An antibody Fv against a DUF4313 domain-containing protein

The surface this antibody covered was a patch of strands and neighbouring loops, with the end of a helix to one side, where hydrophobic side chains lay among acidic ones. It belonged to a DUF4313 domain-containing protein from the Terrabacteria group, and the sequence used may be just one domain of it. Every structure and binding change here came from computer prediction, and none was measured at the bench.

Here is the target: MKESIGNFKGDNLYLTVASYQNNKRIYVGVDTEEESYADLTINLTDLMIPDEDYIFVNGDMTRDLRNFLEEKGIISESIETYQYNMGKYDMVQVDFDLLKQYDPDGFKDFKETKSKDMEI

And here is the starting Fv: VH: EVQLVQSGAEVKKPGESLKISCKGSGYDITYLPIGWVRQMPGKGLEWMGFINAQTSRINYAPSFQGQVTISADKSISTAYLQWSSLKASDTAMYYCAREVYLKFVRTSDSWGQGTLVTVSS VL: DIQMTQSPSSLSASVGDRVTITCRASQSISNKLAWYQQKPGKAPKLLIYAASYLESGVPSRFSGSGSGTDFTLTISSLQPEDFATYYCQQSYSLPWTFGQGTKVEIK

The predicted pose of the binder on its target:
Amino acid sequence: MKESIGNFKGDNLYLTVASYQNNKRIYVGVDTEEESYADLTINLTDLMIPDEDYIFVNGDMTRDLRNFLEEKGIISESIETYQYNMGKYDMVQVDFDLLKQYDPDGFKDFKETKSKDMEI
Amino acid sequence: EVQLVQSGAEVKKPGESLKISCKGSGYDITYLPIGWVRQMPGKGLEWMGFINAQTSRINYAPSFQGQVTISADKSISTAYLQWSSLKASDTAMYYCAREVYLKFVRTSDSWGQGTLVTVSS
Amino acid sequence: DIQMTQSPSSLSASVGDRVTITCRASQSISNKLAWYQQKPGKAPKLLIYAASYLESGVPSRFSGSGSGTDFTLTISSLQPEDFATYYCQQSYSLPWTFGQGTKVEIK
């Protein structure tokens, strides 16, 4: 059973950690006990990232939820804003130690997938 | 391995222009901002500004705004620091550095070897 | 601008000594502080980031502590290669600013 990241507007929220299939970048989702609440990450494959713990914030993330995640230390403030197609996307850093804490199985699978990809 | 290789030392006269370079090796500089740091003879370090070559965003420290130009050429992974009219007070060592986030804190984790600029009449 | 004040400006110490350098910010900067080592004629080298985290390859005799306005760099047992000038830098708000430096000399 995963640990909750806290209560947000009456819902206990949880993190889901996984990998995007095409480039093995980290996926992070925010869920309630019963359903998906929001995707934190968006996979902008044409934009480079400096290292595996940098992510682009999904454009559908509300300011309130984003502030909540920042206050919990899960994500940093905006590092830079990128224009991509018709939208603007912030790059932030995510705390891998907290991802491991809140979804240990998902984070383990992500790191194992990343290791196998690097071996190729 | 990340390496930042700077252009060689310069000896100039007041009023002359100058453009010094910082070339990334082992990675593309568009991934992370490149900052510039001045060190006047016998003095400490001063942050001058940075450029994110992927977005073309530039930030200058207020004391350097309008005094220098920071730029980059993505095609050759090179950042530049440029003066249109040098002053004797521009005599200093100039470093470029890669600016990264470590534990959510912006930090200069890799530095060029420095370019000595001497401006004298 | 946030002013960073280092203390002392210089010190003399012997190999094996415990050395403590402090850095004070003119306002709270949370943990957004780094420590750099610079030897004569060389570029600065990152030692400590986020106030207390050791950069890869830096010996464990170096440690950093503090949060808010008061920060400390400690060398638990000074080695010959540690004689250098040390700088703190804040990255809490632009422009990022350095302390004036602390020169560590052989006694």

Residues are numbered sequentially along each chain, without an antibody numbering scheme, and the binder's are labelled heavy or light. Each variant was made from the best design so far, which we'll call the parent.

We begin in CDR-H2. Swapped into the parent, heavy T55->Y impaired predicted binding. The threonine had hydrogen-bonded to the target's E80 and rested against E80 and Y82. With tyrosine, the antibody could not be placed reliably, so there were no new contacts to inspect. A large ring may simply have been too much for a spot that threonine fitted closely.

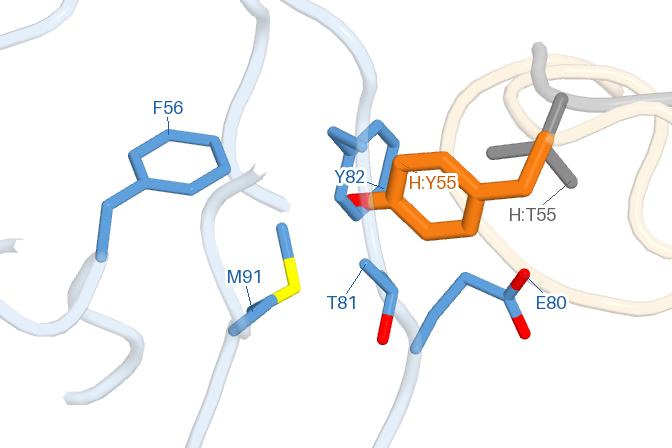
Heavy T55->Y laid onto the parent's pose near the target's E80, T81 and Y82, with the old side chain gray, the new one orange and target residues blue. Throughout, dashed lines are the polar contacts of just the one model drawn; the discussion ignores those that don't recur across predictions.

Following heavy Y31->P, in CDR-H1, predicted binding was greatly enhanced. The tyrosine had leaned on the target's M48 alone, whereas proline lay along M48, I49 and P50, and neighbouring heavy T30 now reached M48 too. Proline is compact and nonpolar, and it restricts the backbone, so it plausibly settled the loop against this hydrophobic stretch. This variant became the parent.

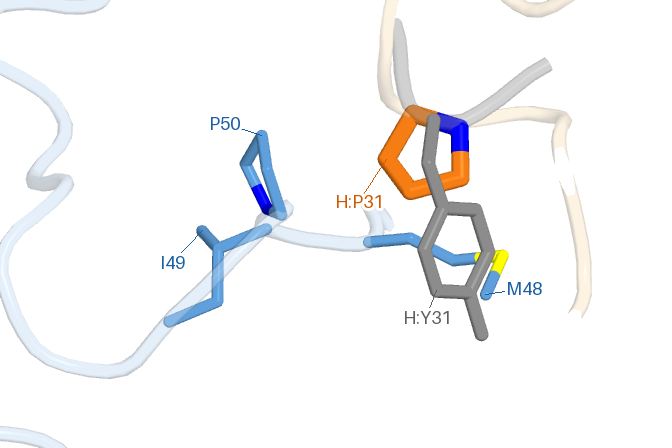
Heavy Y31->P beside the target's M48, I49 and P50.

In the modelling, heavy Y101->F appeared to compromise binding severely. This CDR-H3 tyrosine had made backbone hydrogen bonds with the target's Y54 and Q93 and packed against Y54 and I79. The variant gave no trustworthy binding mode. Phenylalanine lacks only the hydroxyl and should be able to make the same contacts, so they did not explain the drop. The tyrosine stayed.

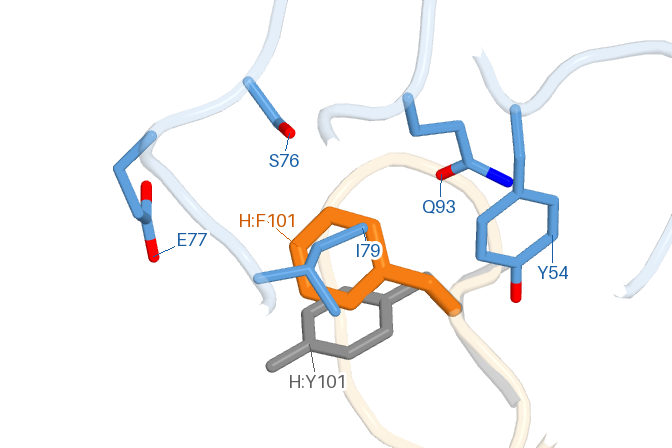
Heavy Y101->F superimposed on the parent's pose, with the target's Y54, I79 and Q93.

Next door, the heavy L102->K variant outperformed the parent in predicted binding. Leucine had only grazed the target's Q93, and lysine did the same, while the hydrogen bond from heavy T55 to the target's E80 disappeared. Nothing in those contacts accounted for a gain. A positive charge might suit this acidic target, but that is only a guess. The lysine was carried forward.

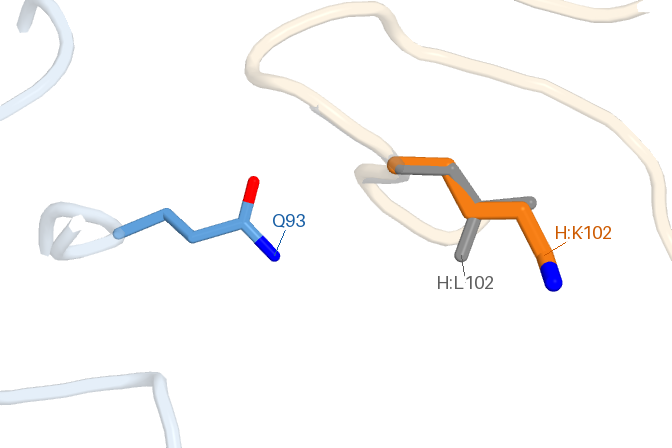
Heavy L102->K near the target's Q93.

Introduced into that new parent, light K32->H sharply weakened predicted binding. The CDR-L1 lysine had just brushed the target's E77, and histidine kept no consistent contact with the target. The hydrogen bond from heavy N52 to the target's Y82 was lost as well. Histidine is shorter and mostly uncharged at neutral pH, so the lysine's attraction to the glutamate may have mattered more than its faint contact suggested. The lysine was retained.

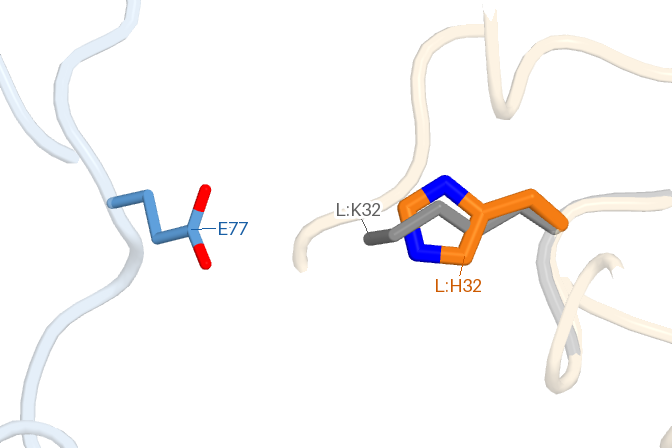
Light K32->H and the target's E77.

After heavy P31->L, computed binding was much reduced. Leucine still touched the target's M48 and P50 but missed I49. Heavy T30 let go of M48, heavy Q54 let go of L47, and heavy N52 lost its hydrogen bond to Y82, although heavy T55 regained its bond to E80. With tyrosine and leucine both well behind proline, hydrophobicity alone was evidently not enough, and proline's shape or rigidity seemed the likelier advantage. It stayed in place.

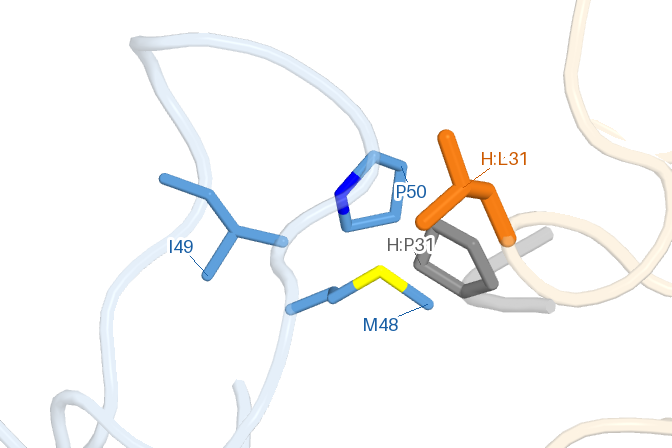
Heavy P31->L alongside the target's M48, I49 and P50.

By the prediction, heavy Y101->R appeared to damage binding badly, and it was set aside. Where tyrosine had offered a ring to the target's Y54 and I79, along with backbone hydrogen bonds to Y54 and Q93, the arginine variant found no dependable pose. A flexible, charged side chain was presumably a poor substitute on that nonpolar surface, though the phenylalanine result warned that even a modest change here could unsettle the prediction.

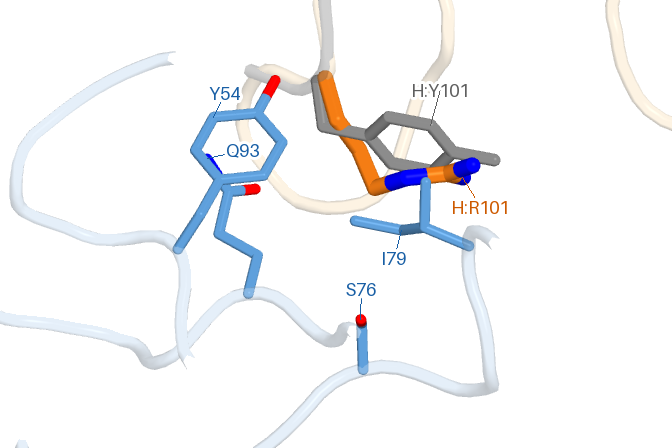
Heavy Y101->R laid onto the parent's pose, among the target's Y54, S76, I79 and Q93.

The heavy Q54->A variant fell far short of the parent in modelled binding. This CDR-H2 glutamine had lain against the target's L47, M48 and Y82 and hydrogen-bonded to the backbone of M48. With alanine, the arrangement of the complex became uncertain. A methyl group has neither glutamine's reach nor its amide, so the mutation probably removed a bridge between separate parts of the target surface. The glutamine was kept.

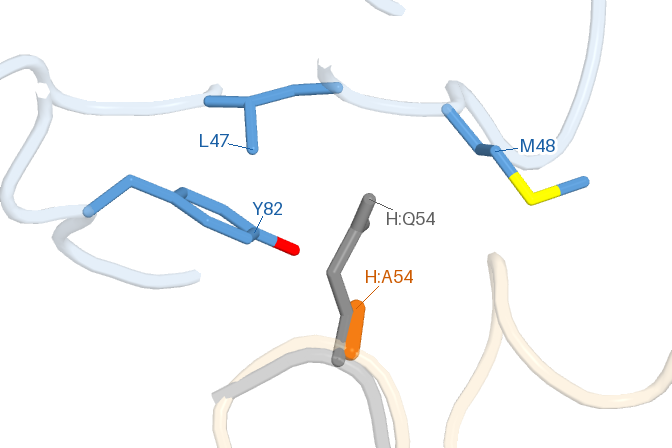
Heavy Q54->A overlaid on the parent's pose, with the target's L47, M48 and Y82.

Placed in the parent, heavy K103->N strongly impaired predicted binding. The lysine had formed a salt bridge with the target's D97, in the helix, whereas asparagine merely skimmed Q93. The natural reading was that this position needed a positive charge on a side chain long enough to deliver it. The parent was unchanged.

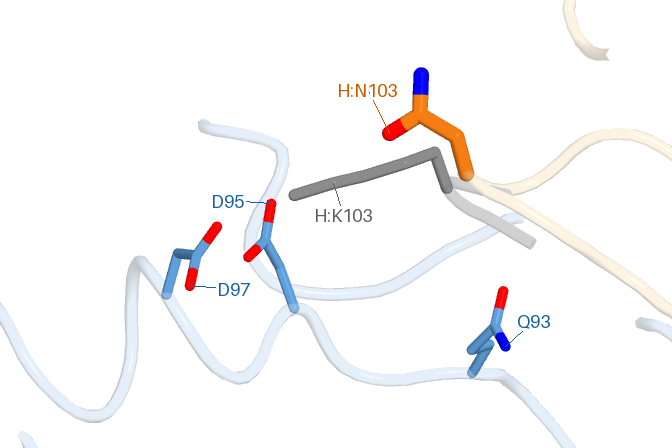
Heavy K103->N near the target's Q93, D95 and D97.

Following heavy N52->R, in CDR-H2, expected binding dropped steeply. The asparagine had hydrogen-bonded to the target's Y82, and the arginine variant could not be docked with any certainty. The target's E80 lay close by, but a nearby acid evidently did not guarantee a home for a positive charge. This mutation was discarded.

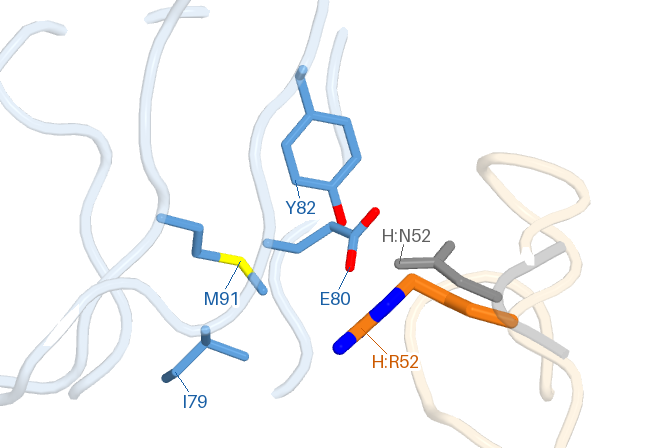
Heavy N52->R with the target's I79, E80, Y82 and M91.

At the same position, heavy N52->W appeared to boost computed binding. Tryptophan preserved the hydrogen bond to the target's Y82 and added packing against I79 and E80. Around it, heavy L32 gained contact with the target's Y54, heavy Q54 hydrogen-bonded to Y82, and heavy T55 recovered its bond to E80. So bulk alone was unlikely to have been arginine's problem. The site seemed to prefer a flat, neutral ring that could cover surface and still donate a hydrogen bond. This variant took over as parent.

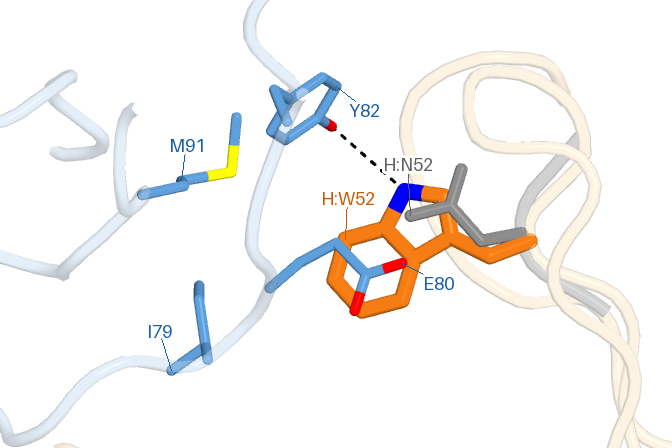
Heavy N52->W with the target's I79, E80, Y82 and M91.

The heavy F104->R variant trailed that parent by a wide margin in predicted binding and was dropped. The CDR-H3 phenylalanine had nestled among the target's G73, I75, S76, Q93, V94 and D95, with a backbone hydrogen bond to Q93. No convincing complex emerged with arginine. The ring probably served as a hydrophobic anchor, and burying a charge in its place would be costly.

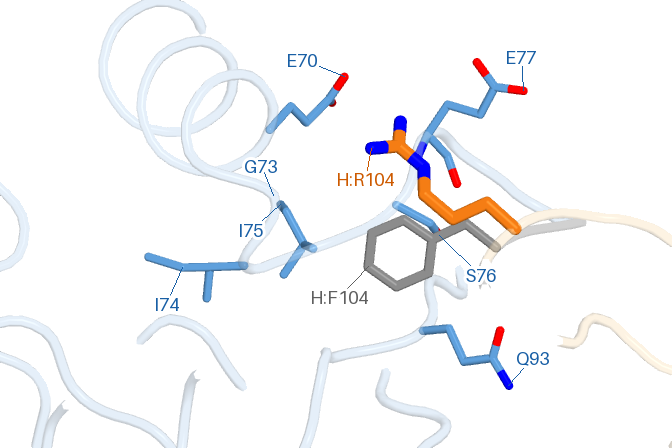
Heavy F104->R among the target's G73, I75, S76 and Q93.

Swapped into the parent, heavy T55->R greatly weakened modelled binding. Threonine had been hydrogen-bonded to the target's E80 and tucked against E80 and Y82. Arginine could in principle pair with that glutamate, yet the variant had no reliable placement. Since tyrosine had also fared worse, limited room was a reasonable inference, and the threonine remained.

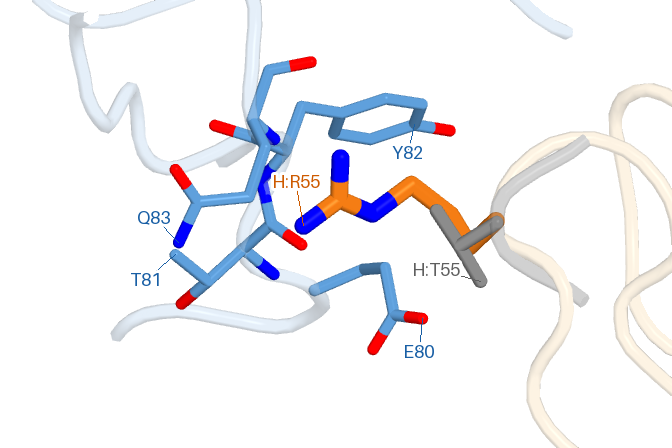
Heavy T55->R laid onto the parent's pose, beside the target's E80, T81, Y82 and Q83.

Following heavy Y101->F, made this time in the parent carrying heavy L102->K + N52->W, predicted binding was essentially unaltered. Phenylalanine reproduced tyrosine's backbone hydrogen bonds to the target's Y54 and Q93 and its packing on Y54 and I79. The hydroxyl therefore looked dispensable here, although the same mutation had done far worse earlier. The intervening mutations may have made the interface more tolerant, or the earlier result may have reflected a fragile prediction. With nothing gained, the tyrosine stayed.

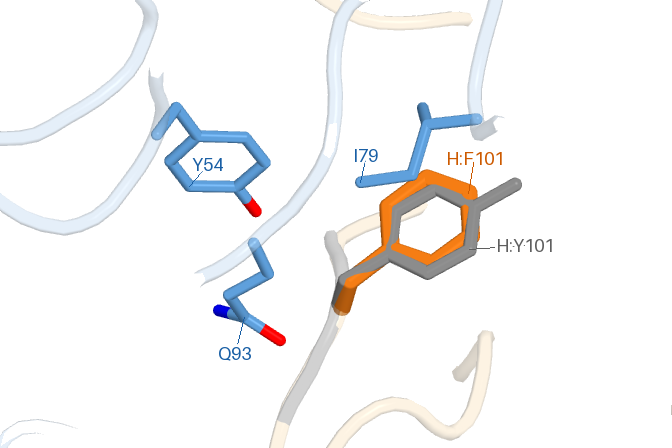
Heavy Y101->F with the target's Y54, I79 and Q93.

The best design overall was thus heavy Y31->P + N52->W + L102->K, with the light chain unchanged. It was predicted to bind far better than the start, and its interface was modelled with confidence.

Here is its sequence: VH: EVQLVQSGAEVKKPGESLKISCKGSGYDITPLPIGWVRQMPGKGLEWMGFIWAQTSRINYAPSFQGQVTISADKSISTAYLQWSSLKASDTAMYYCAREVYKKFVRTSDSWGQGTLVTVSS VL: DIQMTQSPSSLSASVGDRVTITCRASQSISNKLAWYQQKPGKAPKLLIYAASYLESGVPSRFSGSGSGTDFTLTISSLQPEDFATYYCQQSYSLPWTFGQGTKVEIK

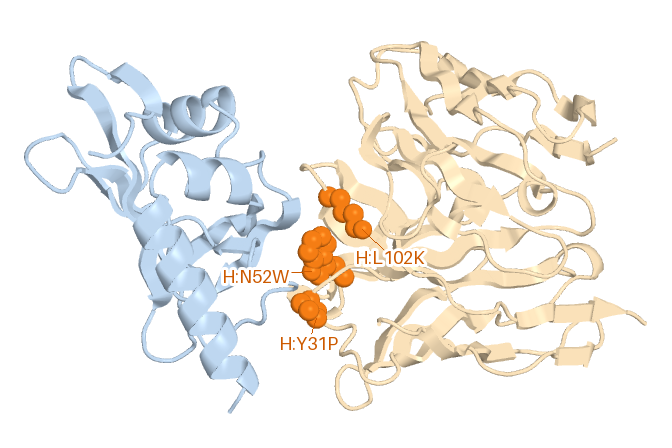
The whole final complex, with the target pale blue, the binder pale orange and the side chains that differ from the start as orange spheres.

So what did this target want from a binder? The predictions favored a proline at heavy 31 against the target's loop from M48 to P50, a tryptophan at heavy 52 over I79, E80 and Y82, a glutamine at heavy 54 linking M48 and Y82, and a small polar threonine at heavy 55 beside E80. In CDR-H3 they favored aromatic rings, with phenylalanine at heavy 104 and tyrosine as the safer choice at heavy 101, both positions also making backbone hydrogen bonds to the target's Q93.

Positive charge belonged where it could reach an acid. In the final model, heavy K103 paired with the target's D97, light K32 with E77, and heavy R57, which was never varied, with E80. Lysine was also preferred to leucine at heavy 102, for unclear reasons. The predictions argued against arginine at heavy 52, 55, 101 or 104, against bulk at heavy 55, against replacing the proline, and against trading heavy Q54, heavy K103 or light K32 for something shorter.